Client: The target is a DNA-binding helix-turn-helix protein from Enterobacterales.

Target sequence: MLFRKSKHLICKVMLNMLSIFFIDGATMLPVRLKIARLRANLTQEKLGVLAGIEEATARSRISQYESGIHRPTFEMMCAFARVLNVPECYFYTVDDDFAEAVLDLYSRWESKS

Starting binder: SVEARERALRRLVDIIADPGAPPPSPEEMRALARALGGRAGEFVRNVRELARRGESREQRRMLAEVMRAFIDRQMADPENRERLRRRLRQ

Computed backbone of the complex, before any changes:
Amino acid sequence: MLFRKSKHLICKVMLNMLSIFFIDGATMLPVRLKIARLRANLTQEKLGVLAGIEEATARSRISQYESGIHRPTFEMMCAFARVLNVPECYFYTVDDDFAEAVLDLYSRWESKS
Amino acid sequence: SVEARERALRRLVDIIADPGAPPPSPEEMRALARALGGRAGEFVRNVRELARRGESREQRRMLAEVMRAFIDRQMADPENRERLRRRLRQ
Repeated sequence: MLFRKSKHLICKVMLNMLSIFFIDGATMLPVRLKIARLRANLTQEKLGVLAGIEEATARSRISQYESGIHRPTFEMMCAFARVLNVPECYFYTVDDDFAEAVLDLYSRWESKS
Repeated sequence: SVEARERALRRLVDIIADPGAPPPSPEEMRALARALGGRAGEFVRNVRELARRGESREQRRMLAEVMRAFIDRQMADPENRERLRRRLRQ
């Protein structure tokens, strides 16, 4: 319980920090969404359904987000982050080295509790 | 100003990094939220809650290091600084 609550609060703090620099409609990196989905072994349809998108449109909406045709809202990116088990800032981090540091922190968090 | 927001962000990181320090007062928290603007109220409250929970010192140091690196990267890029200035006014 304490560990789970702490991980949730850490995620909120990282999300809050991102929101200082980005607002709704800020550009996320479509490639990071696609990479995270493939690493999780999820189809576009499955990711969309798990994130709360209706099954009938799930595949096409994820395809549009990954191609950059449409931008998800910040709230939708938070849902994707939960499903894909990555911190939200990963999707907005343009520098590959910092994106890796963020993922490393997130994955190591549980081993340090 | 952007500079005031940067100082407030770095202060929040320092609060996370030092589990031995007392939590900031409600007055300081409100000042930080005003300096950051926009959606900062939840941010400041969540940092205060994190500071109160007694998370492991190493986890807090690791988080603070990642947050500092992120802030440094954003502030070093003039386009991101100008974007921050314009977007927060909208």

Consultant: All structures and binding effects here are computed rather than measured, so they may be mistaken.

Client: The first trial is L50P/E58M. Binder L50, in helix 3, touches target L9 and I10, and binder E58, in helix 4, touches target K112. What happens?

Consultant: Predicted binding is weaker, so the starting design remains the baseline. The variant has no reliable placement on the target. Proline may disrupt helix 3, though its effect cannot be separated from that of E58M.

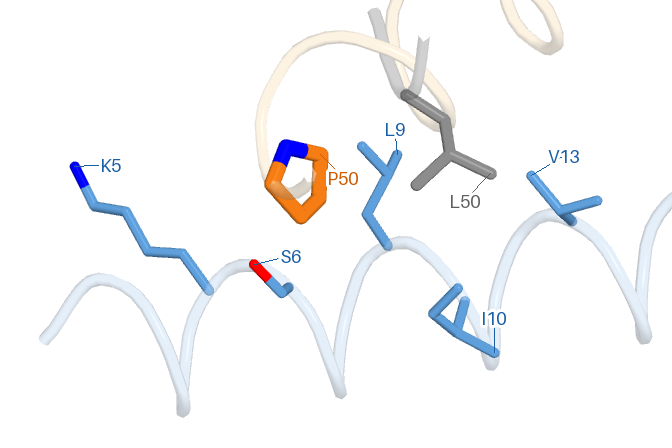
L50P overlaid on the earlier pose near target L9, I10 and V13, with the old side chain gray, the new one orange and target residues blue. The close-ups each come from a single predicted structure, whose polar contacts are dashed; some don't hold up in repeat predictions, and the text doesn't count them.

Client: What about L84F? That helix 5 leucine rests against target I20 and F21.

Consultant: Predicted binding is essentially unchanged, and L84 stays. The phenylalanine meets the same residues, while binder E55 picks up target W109 and binder R87 reaches target I23. The site seems to accept a larger hydrophobic group without rewarding it.

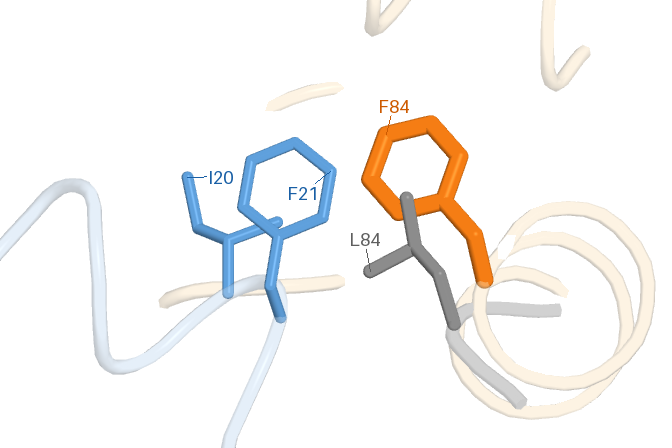
L84F beside target I20 and F21.

Client: In F43V/L63I, binder F43 starts against target N16, M17 and I20, and binder L63 against target I10, M14 and L105. How does the pair fare?

Consultant: It is disfavored by the calculation, and no dependable bound structure emerges. Valine may be too short to cover the surface that the ring reaches from helix 3, but either mutation could contribute.

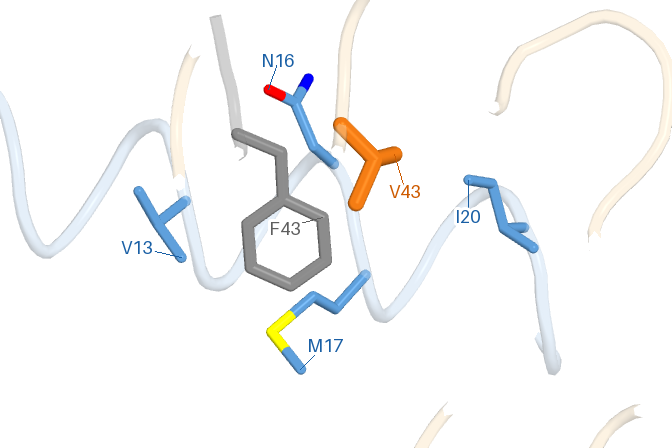
F43V with target V13, N16, M17 and I20.

Client: And L50Y/R73N? Binder L50 lies on target L9 and I10. Binder R73, in helix 4, touches target F98 and forms a salt bridge with target D95.

Consultant: Predicted binding is much weaker. How the variant would sit is unclear. Tyrosine may crowd a site suited to leucine, and asparagine gives up the positive charge, but this trial cannot apportion the loss.

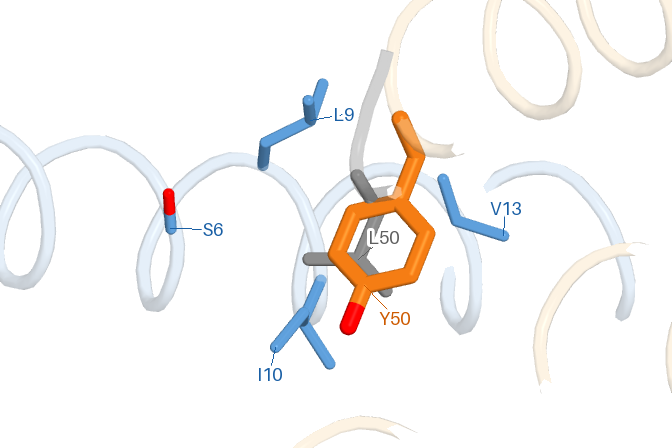
L50Y near target S6, L9, I10 and V13.

Client: Next is E55L. This loop glutamate touches target S6 and hydrogen-bonds to it.

Consultant: The mutation is computed to be favorable and enters the baseline. L55 lies against target W109 instead. Elsewhere, binder E65 gains a salt bridge to target R108 and binder M67 reaches target M14, while binder R73 loses its bridge to target D95. Covering tryptophan with a nonpolar group is plausibly worth more than a hydrogen bond for which water competes.

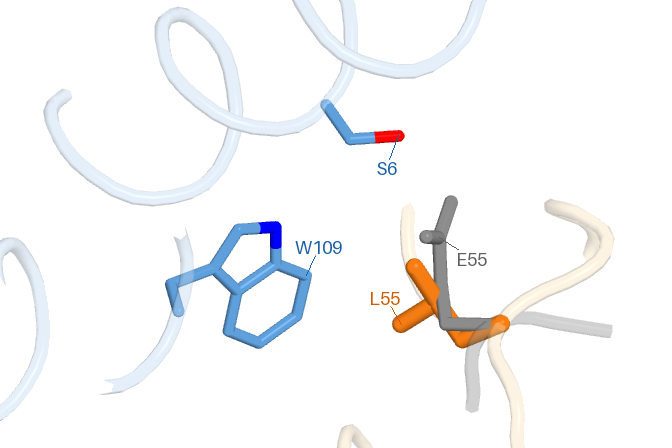
E55L with target S6 and W109.

Client: What does F43S do? It replaces the helix 3 ring that contacts target N16, M17 and I20.

Consultant: The calculation strongly disfavors it and gives no trustworthy binding arrangement. Here the loss belongs to position 43 alone. A small, polar serine probably leaves the target's methionine and isoleucine without a hydrophobic partner.

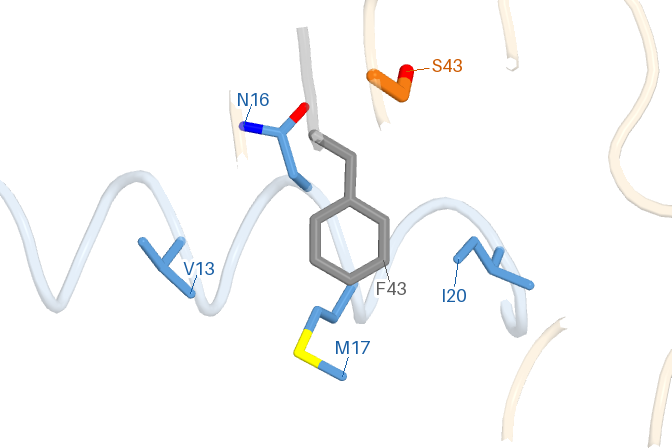
F43S beside target V13, N16, M17 and I20.

Client: How about F70V? In the baseline, this helix 4 residue touches target M17, L18, F21, F22, D95 and F98.

Consultant: Predicted binding is far weaker, with no well-defined complex. The phenylalanine spans two stretches of the target that are distant in sequence, and valine likely lacks the reach to fill the space between them.

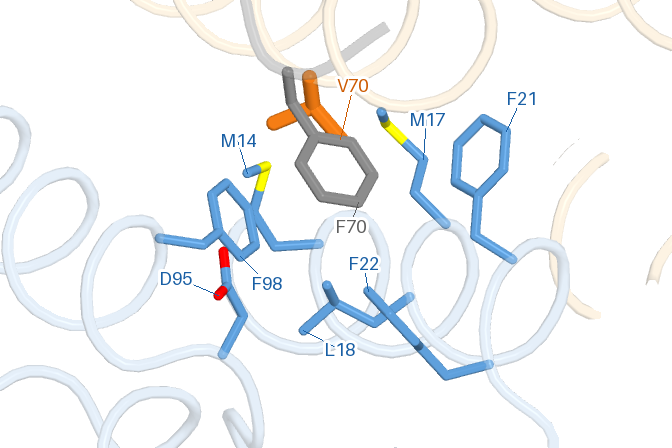
F70V among target M17, L18, F21, F22, D95 and F98.

Client: Then comes E49A/L63I. Binder E49, in helix 3, touches target L9, and binder L63 now touches target I10.

Consultant: Predicted binding is stronger, so both mutations join E55L in the baseline. A49 still meets target L9, and I63 keeps target I10 while adding W109. Binder V66 and R87 gain target M14 and I23 respectively, and binder R73 recovers its salt bridge to target D95. Alanine may steady its helix, or isoleucine's branching may fit this surface better; the pair alone does not say which.

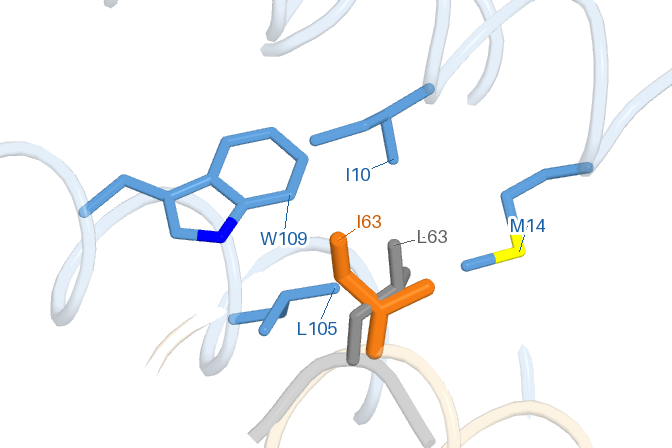
L63I with target I10, M14, L105 and W109.

Client: What of F70T/R87A? Binder F70 sits among target M17, L18, F21, F22, D95 and F98. Binder R87, in helix 5, touches target I23 and hydrogen-bonds to the target backbone at S19 and I20.

Consultant: This pair is computed to be highly unfavorable, and its position on the target is unresolved. Threonine is short and branched like valine, so lost ring packing could be explanation enough, although removing the arginine's hydrogen bonds may add to the cost.

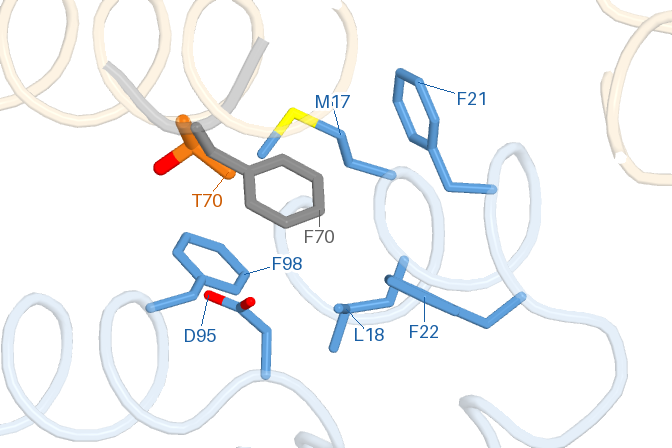
F70T superimposed on the earlier pose, with target M17, L18, F21, F22, D95 and F98.

Client: And F43V/I63L? Binder F43 contacts target N16, M17 and I20, while binder I63 contacts target I10 and W109.

Consultant: Predicted binding is much weaker, and no contacts can be assigned with confidence. F43V has now been disfavored alongside both isoleucine and leucine at 63. Together with F43S, that points to the missing ring as the likely cause.

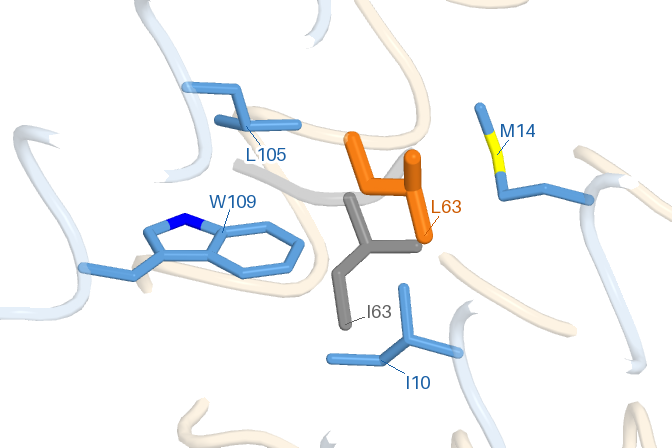
I63L near target I10, M14, L105 and W109.

Client: A49E puts glutamate back where the binder's alanine touches target L9. Does it matter?

Consultant: The calculation is about indifferent, and the baseline keeps A49. Glutamate touches target L9 too, so the part of the side chain nearest the backbone may be all that contact needs. This suggests that L63I supplies most of the gain from E49A/L63I.

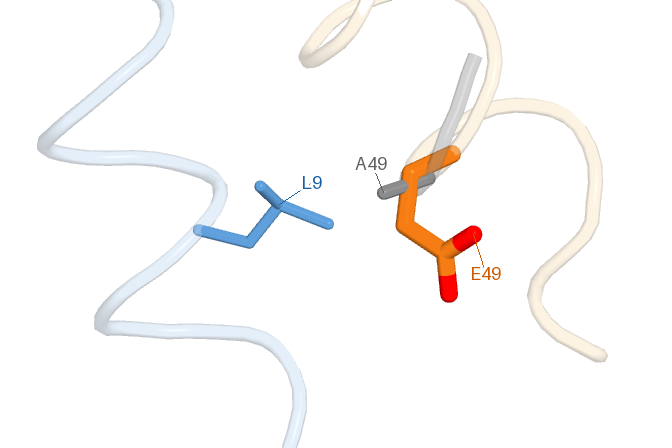
A49E next to target L9.

Client: What happens with L9Y/F43Q? The binder's own L9, in helix 1, leans on target I20 and F21, and binder F43 on target N16, M17 and I20.

Consultant: The pair is heavily disfavored by the calculation. No convincing docked arrangement appears. Glutamine is longer than serine or valine, but it is polar and probably a poor substitute for a flat hydrophobic face. The tyrosine may carry its own penalty.

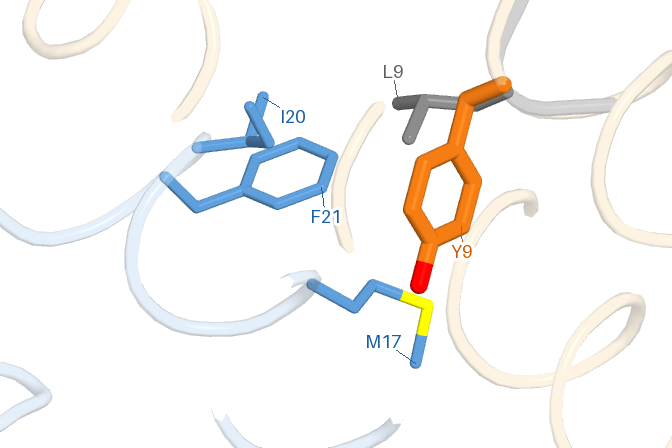
L9Y laid over the earlier pose beside target M17, I20 and F21.

Client: How does R83M fare? That helix 5 arginine touches target F22.

Consultant: Predicted binding stays about level, so R83 is retained. Methionine makes no consistent contact with the target, which suggests that the arginine's contact contributes little.

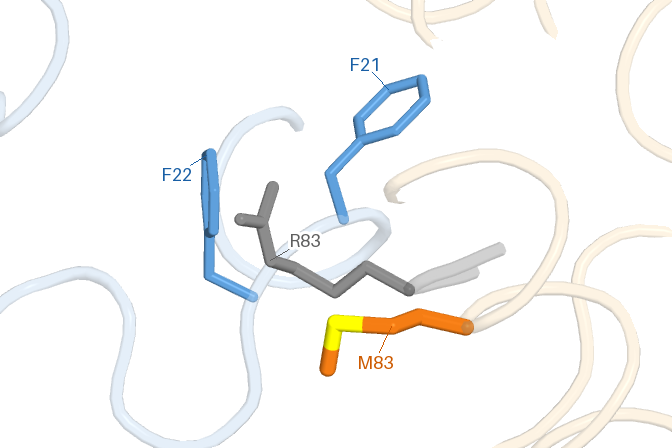
R83M with target F21 and F22.

Client: Next is M62E/I63L, both in helix 4. Binder M62 lies against target L105, R108 and W109, and binder I63 against target I10 and W109.

Consultant: The calculation favors it, and the baseline becomes E49A/E55L/M62E, with the original leucine back at 63. E62 forms a salt bridge with target R108 and a hydrogen bond to target W109. L63 touches target I10 and M14, and binder L55 also reaches target I10. Binder V66, M67 and I71 lose target M14, V13 and M17 respectively. A carboxylate suits both arginine's charge and tryptophan's ring NH, which may explain the gain, though neither mutation is tested alone.

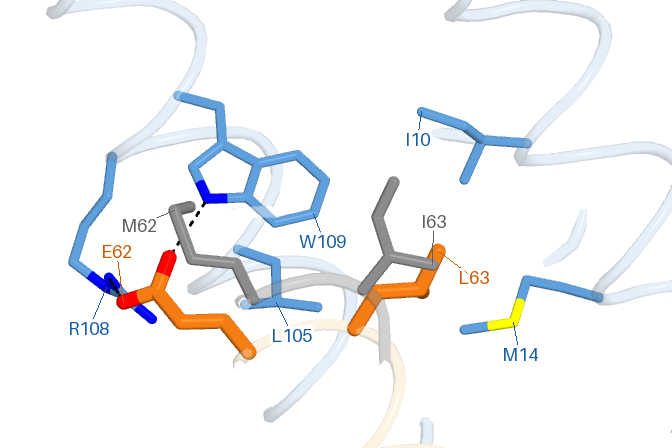
M62E and I63L with target I10, M14, L105, R108 and W109.

Client: What about Q59R/F70R? Binder Q59, in helix 4, touches target W109, and binder F70 still meets target M17, L18, F21, F22, D95 and F98.

Consultant: Predicted binding is weaker. R59 stays on target W109 and adds a hydrogen bond to its backbone. R70 forms a salt bridge with target D95 and keeps M17, F22 and F98, but loses L18 and F21. Binder L9, V47 and M67 also lose target I20, V13 and M14 respectively. Arginine's long chain may partly stand in for the ring, yet the new polar bonds apparently fail to repay the lost hydrophobic packing.

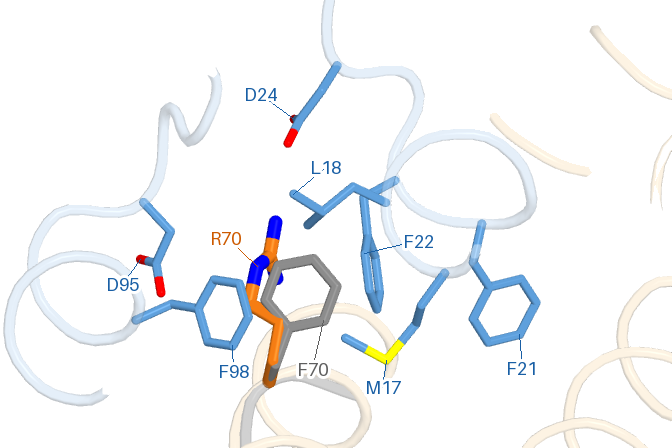
F70R among target M17, L18, F21, F22, D95 and F98.

Client: And L9Y/M67I? Binder L9 contacts target I20 and F21, and binder M67, in helix 4, contacts target M14 and M17.

Consultant: That combination is computed to be very unfavorable. Y9 keeps the leucine's partners and adds target M17, while I67 holds target M17 but loses M14. Binder F70 loses target M17, and binder R73 gains a salt bridge to target D97. The bulkier tyrosine or the branched isoleucine may upset the packing around target M17; their effects are not separated.

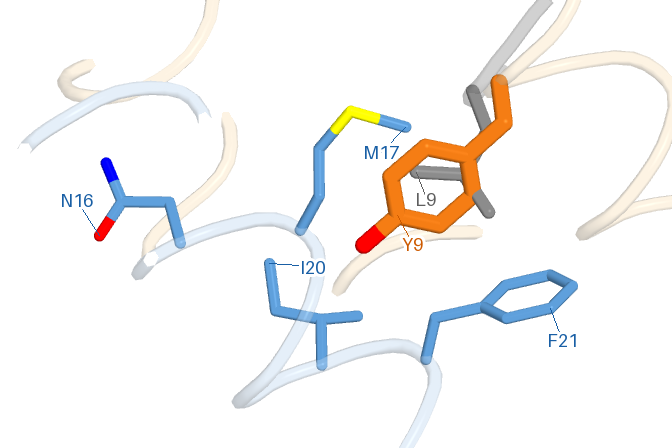
L9Y near target N16, M17, I20 and F21.

Client: What does N46W/Q59F do? Binder N46, in helix 3, touches target L9 and hydrogen-bonds to target N16. Binder Q59 rests on target W109.

Consultant: Predicted binding is far weaker, and the baseline stands. W46 touches target L9 and K12 but lacks the hydrogen bond, and F59 meets target I10, L105 and W109. Binder L55 loses target I10, and binder E62 loses its hydrogen bond to target W109. Binder L63 trades target M14 for L105, while binder I71 regains target M17. The large rings seem to make their contacts at the expense of better-fitting ones, and either could be responsible.

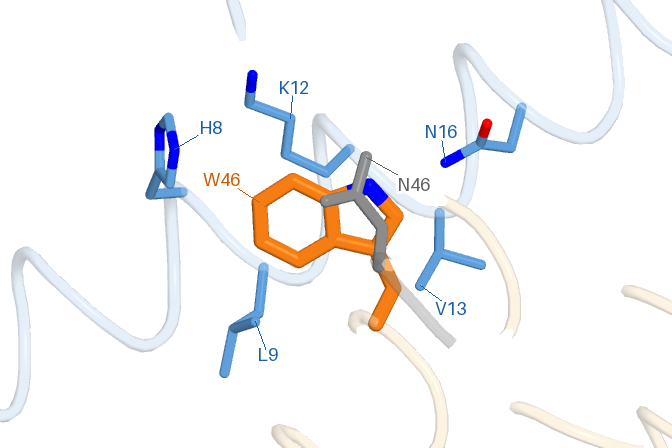
N46W beside target L9, K12, V13 and N16.

Client: Which design comes out best overall?

Consultant: It is E49A/E55L/M62E, with a confidently modelled interface and much stronger predicted binding than the start.

Its sequence is: SVEARERALRRLVDIIADPGAPPPSPEEMRALARALGGRAGEFVRNVRALARRGLSREQRRELAEVMRAFIDRQMADPENRERLRRRLRQ

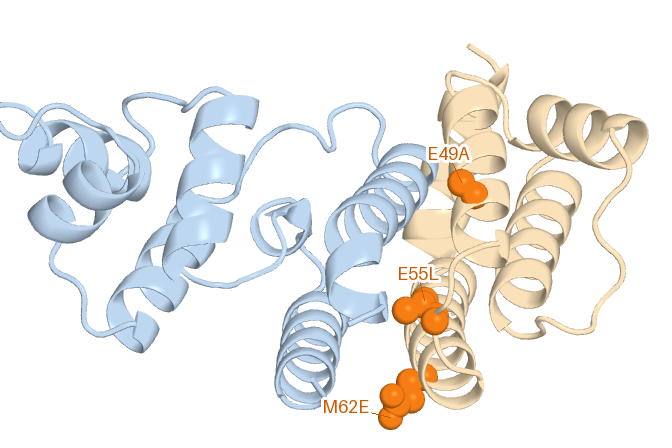
The whole final complex, with the target pale blue, the binder pale orange and side chains that differ from the start as orange spheres.

Client: So what does this target want from a binder?

Consultant: The predictions favor a hydrophobic center built on two phenylalanines: binder F43 against target M17 and I20, and binder F70 among target M17, L18, F21, F22 and F98. Every variant replacing either is disfavored. Around them, the favored design keeps medium-sized nonpolar side chains at binder L9, L50 and M67, though the evidence there comes from paired mutations. Leucine and isoleucine each appear at 63 in a favored variant, so that choice may depend on the neighbors.

Toward the edge, the calculation prefers leucine to glutamate at binder position 55 and, together with L63, favors a glutamate at 62 facing target R108 and W109. The favored design also keeps binder N46 bonded to target N16 and binder R73 paired with target D95. Binder positions 49, 83 and 84 tolerate the substitutions tried.

The predictions argue against small or polar residues at binder positions 43 and 70, even when a salt bridge is gained. More tentatively, they argue against proline within helix 3 and large rings at 9, 46, 50 or 59.